The surface this antibody Fv covers is mostly helical, with exposed hydrophobic side chains among many acidic ones. It belongs to a CdiI immunity protein domain-containing protein from Erwiniaceae.

Target sequence: MNKSYKNTGTLIRVFFGQDYDLFGETVEEILDSYLETENPKTAAKVCQEAEYLLSLNDQALTEAFESISQGEFYPEPWGETARTFLEKIKSHLSARL

Starting design: VH: QVQLQESGPGLVKPSETLSLTCTVSGFDISKNPWHWVRQAPGKGLEWLGVIGRKGRTKYNTPFTSRLTISVDTSKNQFSLKLSSVTAADTAVYYCARFYFYPMYHWGQGTLVTVSS VL: EIVLTQSPDFQSVTPKEKVTITCRASQSVGDYLHWYQQKPDQSPKLLIKHASELLSGIPSRFSGSGSGTDFTLTINSLEAEDAATYYCQQSGGGTRTFGQGTKLEIK

Backbone model:
Amino acid sequence: MNKSYKNTGTLIRVFFGQDYDLFGETVEEILDSYLETENPKTAAKVCQEAEYLLSLNDQALTEAFESISQGEFYPEPWGETARTFLEKIKSHLSARL
Amino acid sequence: QVQLQESGPGLVKPSETLSLTCTVSGFDISKNPWHWVRQAPGKGLEWLGVIGRKGRTKYNTPFTSRLTISVDTSKNQFSLKLSSVTAADTAVYYCARFYFYPMYHWGQGTLVTVSS
Amino acid sequence: EIVLTQSPDFQSVTPKEKVTITCRASQSVGDYLHWYQQKPDQSPKLLIKHASELLSGIPSRFSGSGSGTDFTLTINSLEAEDAATYYCQQSGGGTRTFGQGTKLEIK
Repeated sequence: MNKSYKNTGTLIRVFFGQDYDLFGETVEEILDSYLETENPKTAAKVCQEAEYLLSLNDQALTEAFESISQGEFYPEPWGETARTFLEKIKSHLSARL
Repeated sequence: QVQLQESGPGLVKPSETLSLTCTVSGFDISKNPWHWVRQAPGKGLEWLGVIGRKGRTKYNTPFTSRLTISVDTSKNQFSLKLSSVTAADTAVYYCARFYFYPMYHWGQGTLVTVSS
Repeated sequence: EIVLTQSPDFQSVTPKEKVTITCRASQSVGDYLHWYQQKPDQSPKLLIKHASELLSGIPSRFSGSGSGTDFTLTINSLEAEDAATYYCQQSGGGTRTFGQGTKLEIK
């Protein structure tokens, strides 16, 4: 993949990885923990990366999301798609930045 | 600035329960996961466990039957209880704040000796 | 459980020399490998997170590299204050584990 989406990748793999339940029980709770831990400038970069990802068509978004997650995260057990999950990230973080 | 301070008895008898408290200042304890780590004299660091924001605990495998980590939000403290101790549990015990992934803020450590 | 094996256990070094410490993980931990320094009677101090990210305030003579199972901490041009025990620690396997430590002493 040519774009790294480094800041979104860190959020997903660290806070929604195998230790997600240390941070919360819902996507929103985990994102609140992220905001209390991460500096606002990095969280703003996640919003920028999410905005760009959301501008992609579904095929390109799926490929980018699979690259970001590295096979270690799937949104479906959370009741989400790649698109709805990124929409939640962007909406929740931007409302609090 | 965040500060962590361990407290508790320095001497515990074999077969009894080791009990320590970490007092946190400069940060709301309910907002973050918190860790316990120990170090036997002259030995390396050993991670014991963590308690998450919602009270979920995860313990290092050898300790799953003996270890309890808990939080008292009214006192801004979290605690360690280790049951059925032996001399092998003699160590300096550290509390630590989970800061992103690695443990960033550490207490000064407190030595607990298990001896008859 | 993921076992981390450091090498060497002990090294006596001369100031200004380059020092290399390795950490091998029994399973891949990606880049979730961190390096700590511990001086006598002190709490551990985080030097490097995620294999290679040097923390603010840590001298640039410290660097880290590696991914997966093989990791290296390098001290370029050792200073006297670098005499300490160094630990790797992983956070990629569901629990946390530390390497056994590497003690550096000044000749």

Every structure and binding outcome here is computed, not measured. Binder residues carry H: (heavy chain) or L: (light chain), target residues have no prefix, and numbering is sequential along each chain. Each candidate is made from the incumbent, the best design so far.

Does R to V at position H:53 make the predicted association less stable?

Result: No, it becomes more stable, and this candidate is the new incumbent. In CDR-H2, arginine reaches E29, S33 and E36, forming a salt bridge with the last. Valine keeps only the backbone hydrogen bond to L22 and the packing against F23. A compact nonpolar side chain may suit that hydrophobic pair, though the contacts alone do not explain the gain.

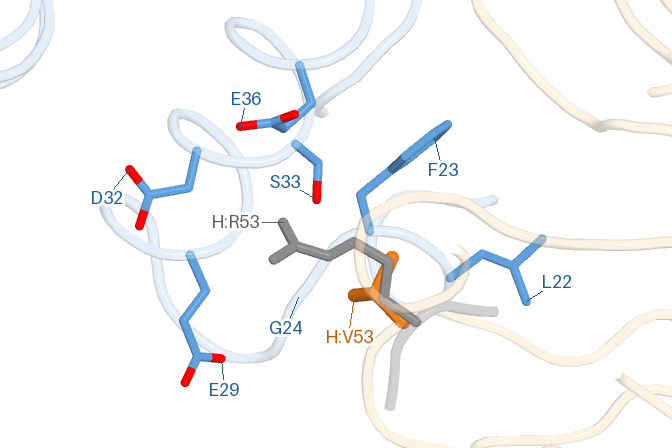
R (gray) to V (orange) at position H:53, with target residues including L22, F23 and E36 in blue. Here and below, any dashes link polar atoms that lie close in one sampled model; the text goes by what most predictions agree on, which may be fewer bonds.

Is predicted binding increased, decreased or unchanged by G to I at position H:52 with F to H at position H:100?

Result: Greatly decreased, so the incumbent stays. H:G52 grazes L22, while H:F100 in CDR-H3 rests against T10, V14, F15 and E38. The candidate cannot be placed reliably, so crowding by isoleucine and the greater polarity of histidine are only possible causes.

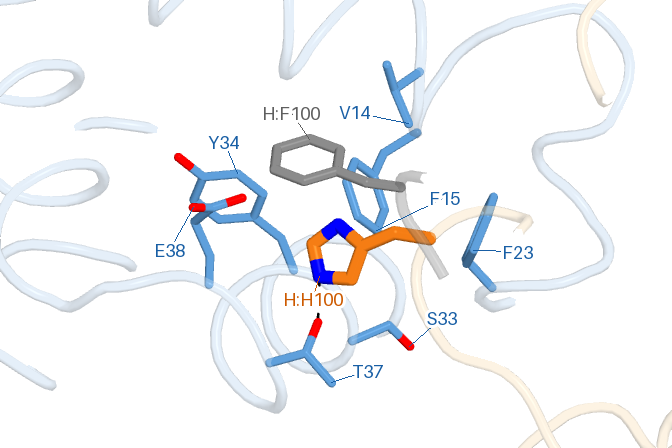
F to H at position H:100, with V14, F15 and E38.

Could you say whether P to N at position H:33, Y to G at H:99 and F to Y at H:100 are likely to hurt the interaction?

Result: Yes, they are predicted to hurt it badly and are dropped. In the incumbent, H:P33 of CDR-H1 lies against L22 and F23, H:Y99 skims F23 and T37, and H:F100 covers the patch around F15. No dependable complex emerges to show which edit matters.

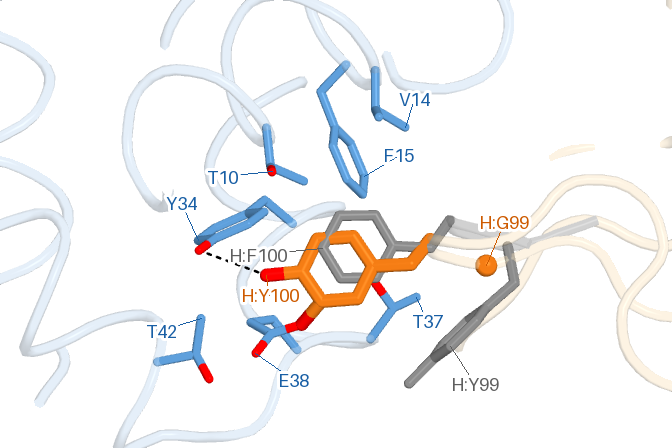
F to Y at position H:100 and Y to G at H:99, with T10, F15 and T37.

Is the effect of H to F at position L:50 on predicted affinity positive, negative or null?

Result: Essentially null, and the incumbent stands. This CDR-L2 histidine has no consistent target contact. Phenylalanine reaches V14, but that extra hydrophobic contact seems to add little.

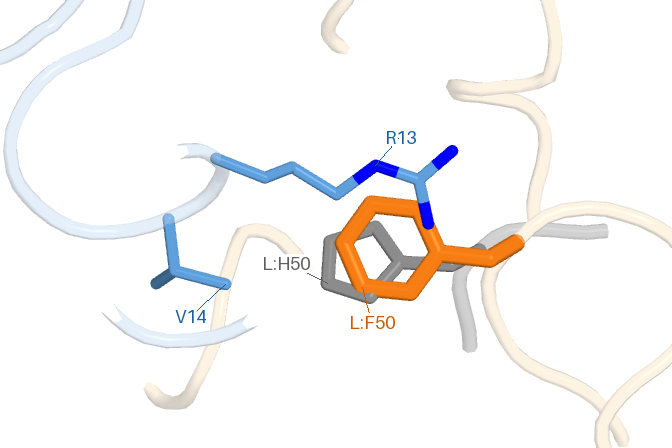
H to F at position L:50, with R13 and V14.

Are N to H at position H:32, Y to K at H:101 and Y to D at H:104 together enhancing, neutral or detrimental to modelled affinity?

Result: Strongly enhancing, and all three enter the incumbent. H:K101 lies against V14 and forms a salt bridge with D19, where tyrosine makes no lasting contact. H:H32 trades a glancing touch on T37 for packing against E36, while position H:104 stays off the target. L:Y32 also gains packing and a hydrogen bond with E72. The new charge pair is a plausible contributor, but no edit is tested alone.

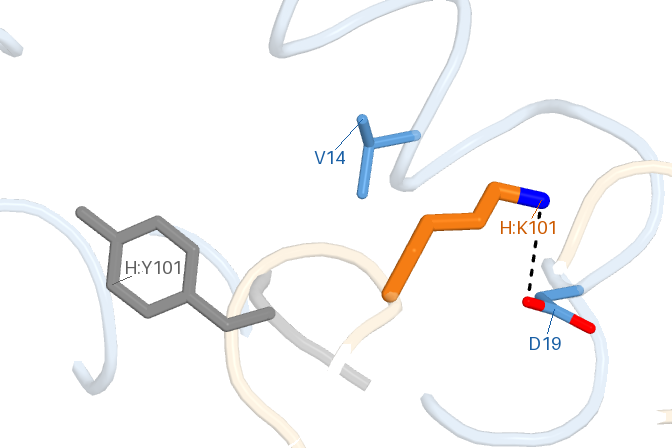
Y to K at position H:101, with V14 and D19.

Should P to E at position H:33, G to A at H:52 and F to Y at H:100 count as a gain-of-binding candidate?

Result: No, it loses much predicted binding and is set aside. H:E33 keeps F23 but loses L22, which H:A52 now meets. H:Y100 touches only V14, abandoning T10, F15, T37 and E38. Despite some new contacts elsewhere, the backbone bond between H:V53 and L22 disappears, suggesting a shifted fit.

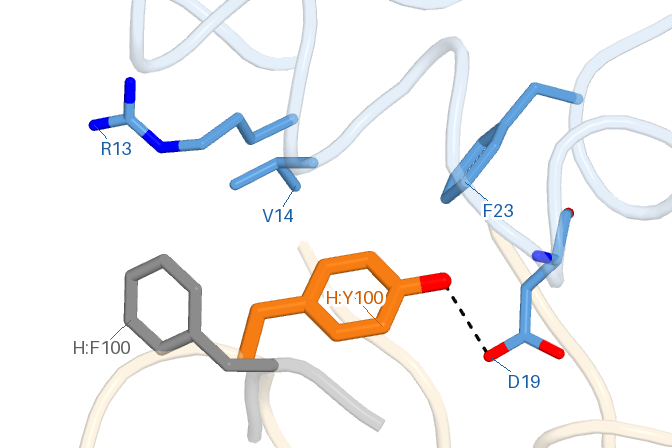
F to Y at position H:100, with V14, D19 and F23, the old binder overlaid on the new pose.

Do K to Q at position H:58 and R to H at position L:96 make the modelled association less stable?

Result: Yes, far less stable, so neither is kept. H:K58 forms salt bridges with D19 and D21 and a hydrogen bond to the Q18 backbone. Glutamine still touches L22 but hydrogen-bonds only to D19. In CDR-L3, histidine loses arginine's salt bridge with D19. Removing two positive charges probably leaves this acidic patch poorly matched.

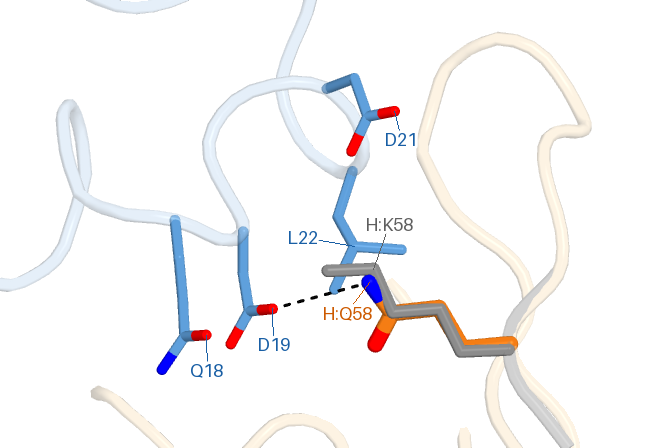
K to Q at position H:58, with Q18, D19, D21 and L22.

Does E to Q at position L:53 leave computed binding increased, decreased or unchanged?

Result: About unchanged, and the edit is not retained. The CDR-L2 glutamate only brushes K6, and glutamine has no regular partner, so this peripheral charge appears unimportant.

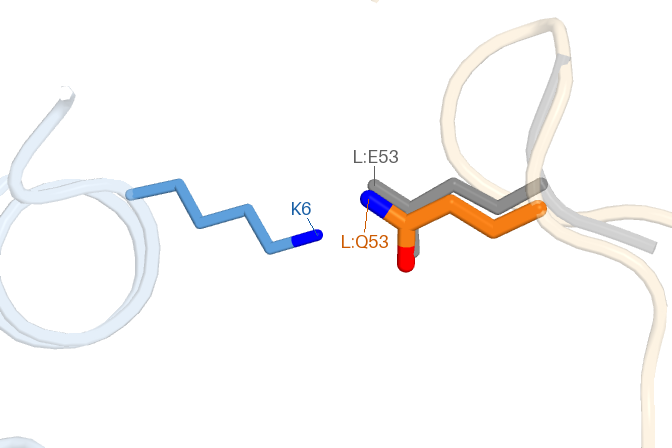
E to Q at position L:53, with K6.

Would you expect F to Y at position H:100 with L to Q at position L:55 to hurt the interaction?

Result: Yes, the prediction is much worse, and the incumbent holds. Tyrosine keeps T10, F15 and T37, adds V14 and hydrogen-bonds to E38, while position L:55 stays out of contact. These contacts do not explain the loss, though burying a hydroxyl may cost more than its hydrogen bond returns.

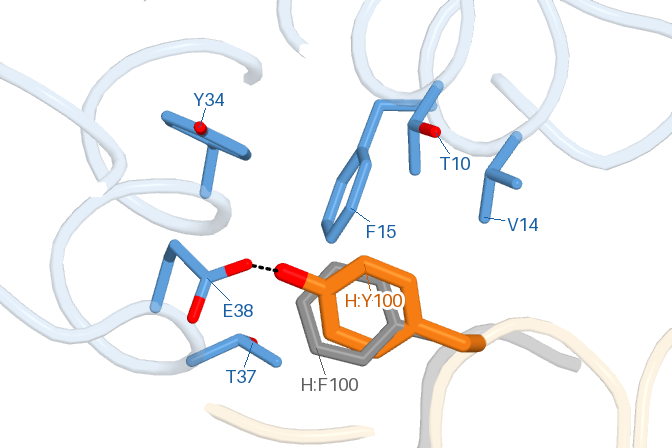
F to Y at position H:100, with T10, F15 and E38.

Do Y to V at position L:32 and R to G at L:96 have a positive, negative or null effect on expected affinity?

Result: Sharply negative, and both are discarded. In CDR-L1, valine loses tyrosine's packing and hydrogen bond with E72, and L:G96 loses the D19 salt bridge. Both replacements are presumably too short to reach the target.

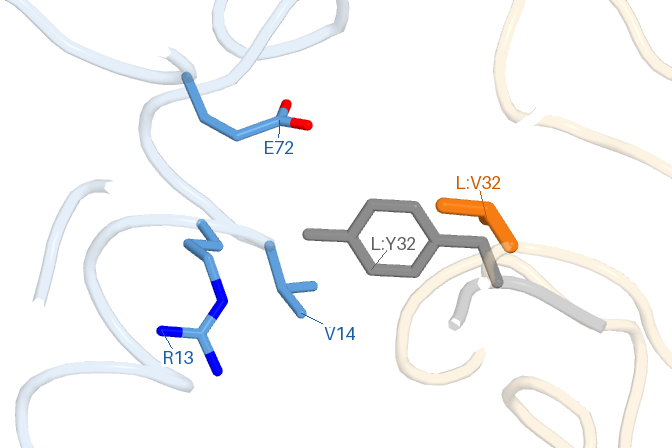
Y to V at position L:32, with R13, V14 and E72.

For predicted affinity, are Y to F at position L:32, E to I at L:53 and R to H at L:96 enhancing, neutral or detrimental?

Result: Roughly neutral, so the incumbent remains. The L:32 ring moves from E72 to R13 and V14, L:I53 loses a faint touch on K6, and L:H96 replaces the D19 salt bridge with a hydrogen bond. Substitute contacts may offset the losses. Histidine's tolerance here suggests that losing H:K58 matters in the earlier pairing, although L:H96 makes no contact there.

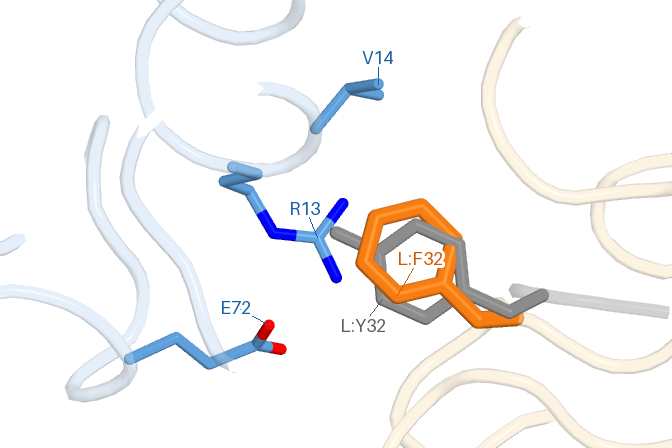
Y to F at position L:32, with R13, V14 and E72.

Should I to V at position H:29 with F to L at H:98 be considered a gain-of-binding candidate?

Result: Yes, it gains predicted binding and becomes the incumbent. Position H:29 stays off the target, and H:L98 meets F23 as phenylalanine does. Elsewhere, H:K54 gains G24 and E25, and the L:G94 backbone hydrogen-bonds to Q18. Smaller hydrophobic side chains may let the loops settle better, but the two edits cannot be separated.

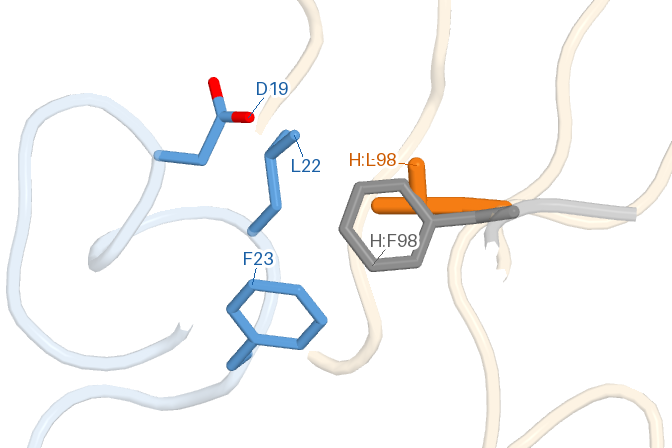
F to L at position H:98, with D19, L22 and F23.

Do F to N at position H:100 and Y to R at position L:32 destabilize the computed association?

Result: Yes, severely, and the incumbent is retained. Phenylalanine spans T10, V14, F15, T37 and E38, whereas the small, polar asparagine scarcely reaches T37. L:R32 exchanges tyrosine's E72 contacts for a salt bridge there and a hydrogen bond to the R13 backbone, apparently without making up for the lost packing.

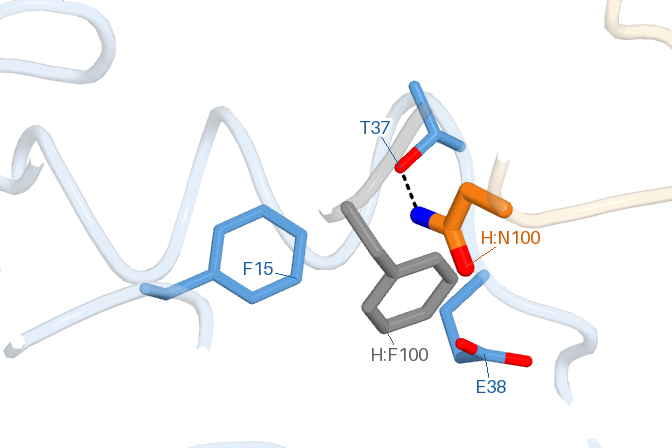
F to N at position H:100, with F15, T37 and E38, the old binder overlaid on the new pose.

Is modelled binding increased, decreased or unchanged by P to T at position H:33, F to N at H:100 and K to V at H:101?

Result: Steeply decreased, so none carries forward. Threonine preserves proline's contacts with L22 and F23. H:N100 again only grazes T37, and H:V101 gives up V14 and the D19 salt bridge to lie against T37. The CDR-H3 losses offer the likeliest explanation.

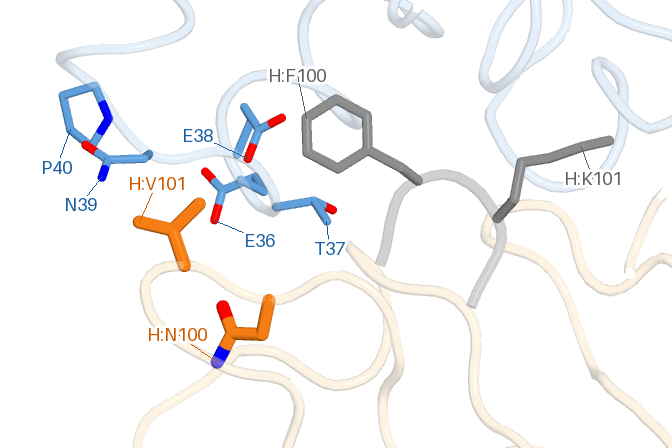
F to N at position H:100 and K to V at H:101, with E36, T37 and E38, the old binder overlaid on the new pose.

Could you tell me whether H to N at position H:32 with G to Y at H:52 is likely to hurt the interaction?

Result: Yes, a large loss is predicted, and the incumbent stays. H:H32 rests against E36 and H:G52 sits beside L22, but the candidate yields no trustworthy placement. Tyrosine may be too bulky there, since every candidate that enlarges this glycine fares much worse, always alongside other edits.

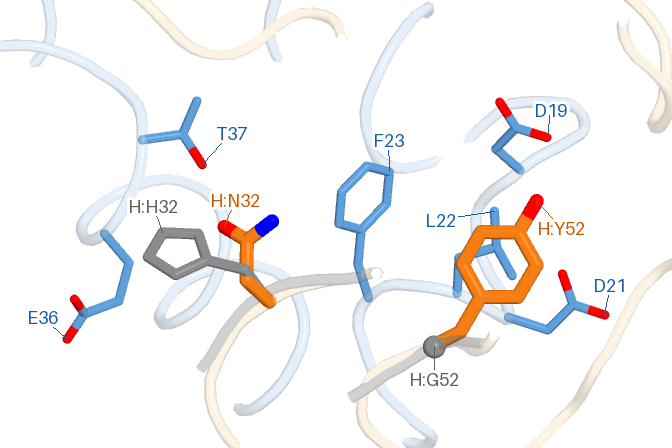
G to Y at position H:52 and H to N at H:32, with L22, F23 and E36, the candidate overlaid on the earlier design's pose.

The best design overall carries H:V29, H:H32, H:V53, H:L98, H:K101 and H:D104, with the light chain unchanged. Its predicted binding is far better than the starting design's, and its interface is modelled with confidence.

Final design: VH: QVQLQESGPGLVKPSETLSLTCTVSGFDVSKHPWHWVRQAPGKGLEWLGVIGVKGRTKYNTPFTSRLTISVDTSKNQFSLKLSSVTAADTAVYYCARLYFKPMDHWGQGTLVTVSS VL: EIVLTQSPDFQSVTPKEKVTITCRASQSVGDYLHWYQQKPDQSPKLLIKHASELLSGIPSRFSGSGSGTDFTLTINSLEAEDAATYYCQQSGGGTRTFGQGTKLEIK

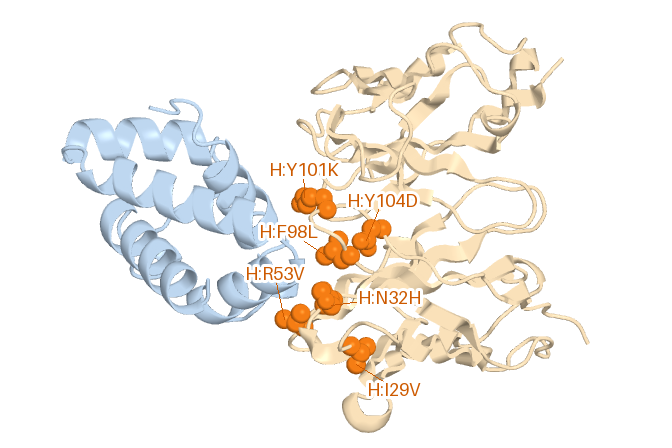
The final complex, with the target pale blue, the binder pale orange and side chains that differ from the start as orange spheres.

What does this target want from a binder? The predictions favor hydrophobic packing bordered by positive charge. H:F100 covers the patch around V14 and F15, while nonpolar H:P33, H:V50, H:V53 and H:L98 cover L22 and F23. Basic H:R56, H:K58, H:K101 and L:R96 pair with the acidic D19 and D21 patch, and H:K54 with E29. An aromatic ring appears to suit L:32, whereas the edits tried singly in CDR-L2 change little.

The predictions argue against replacing H:F100, even with tyrosine, enlarging H:G52, making H:P33 polar, or stripping positive charge from around D19 without substitute contacts. These cautions all come from combined edits, so the cost of each alone remains an inference.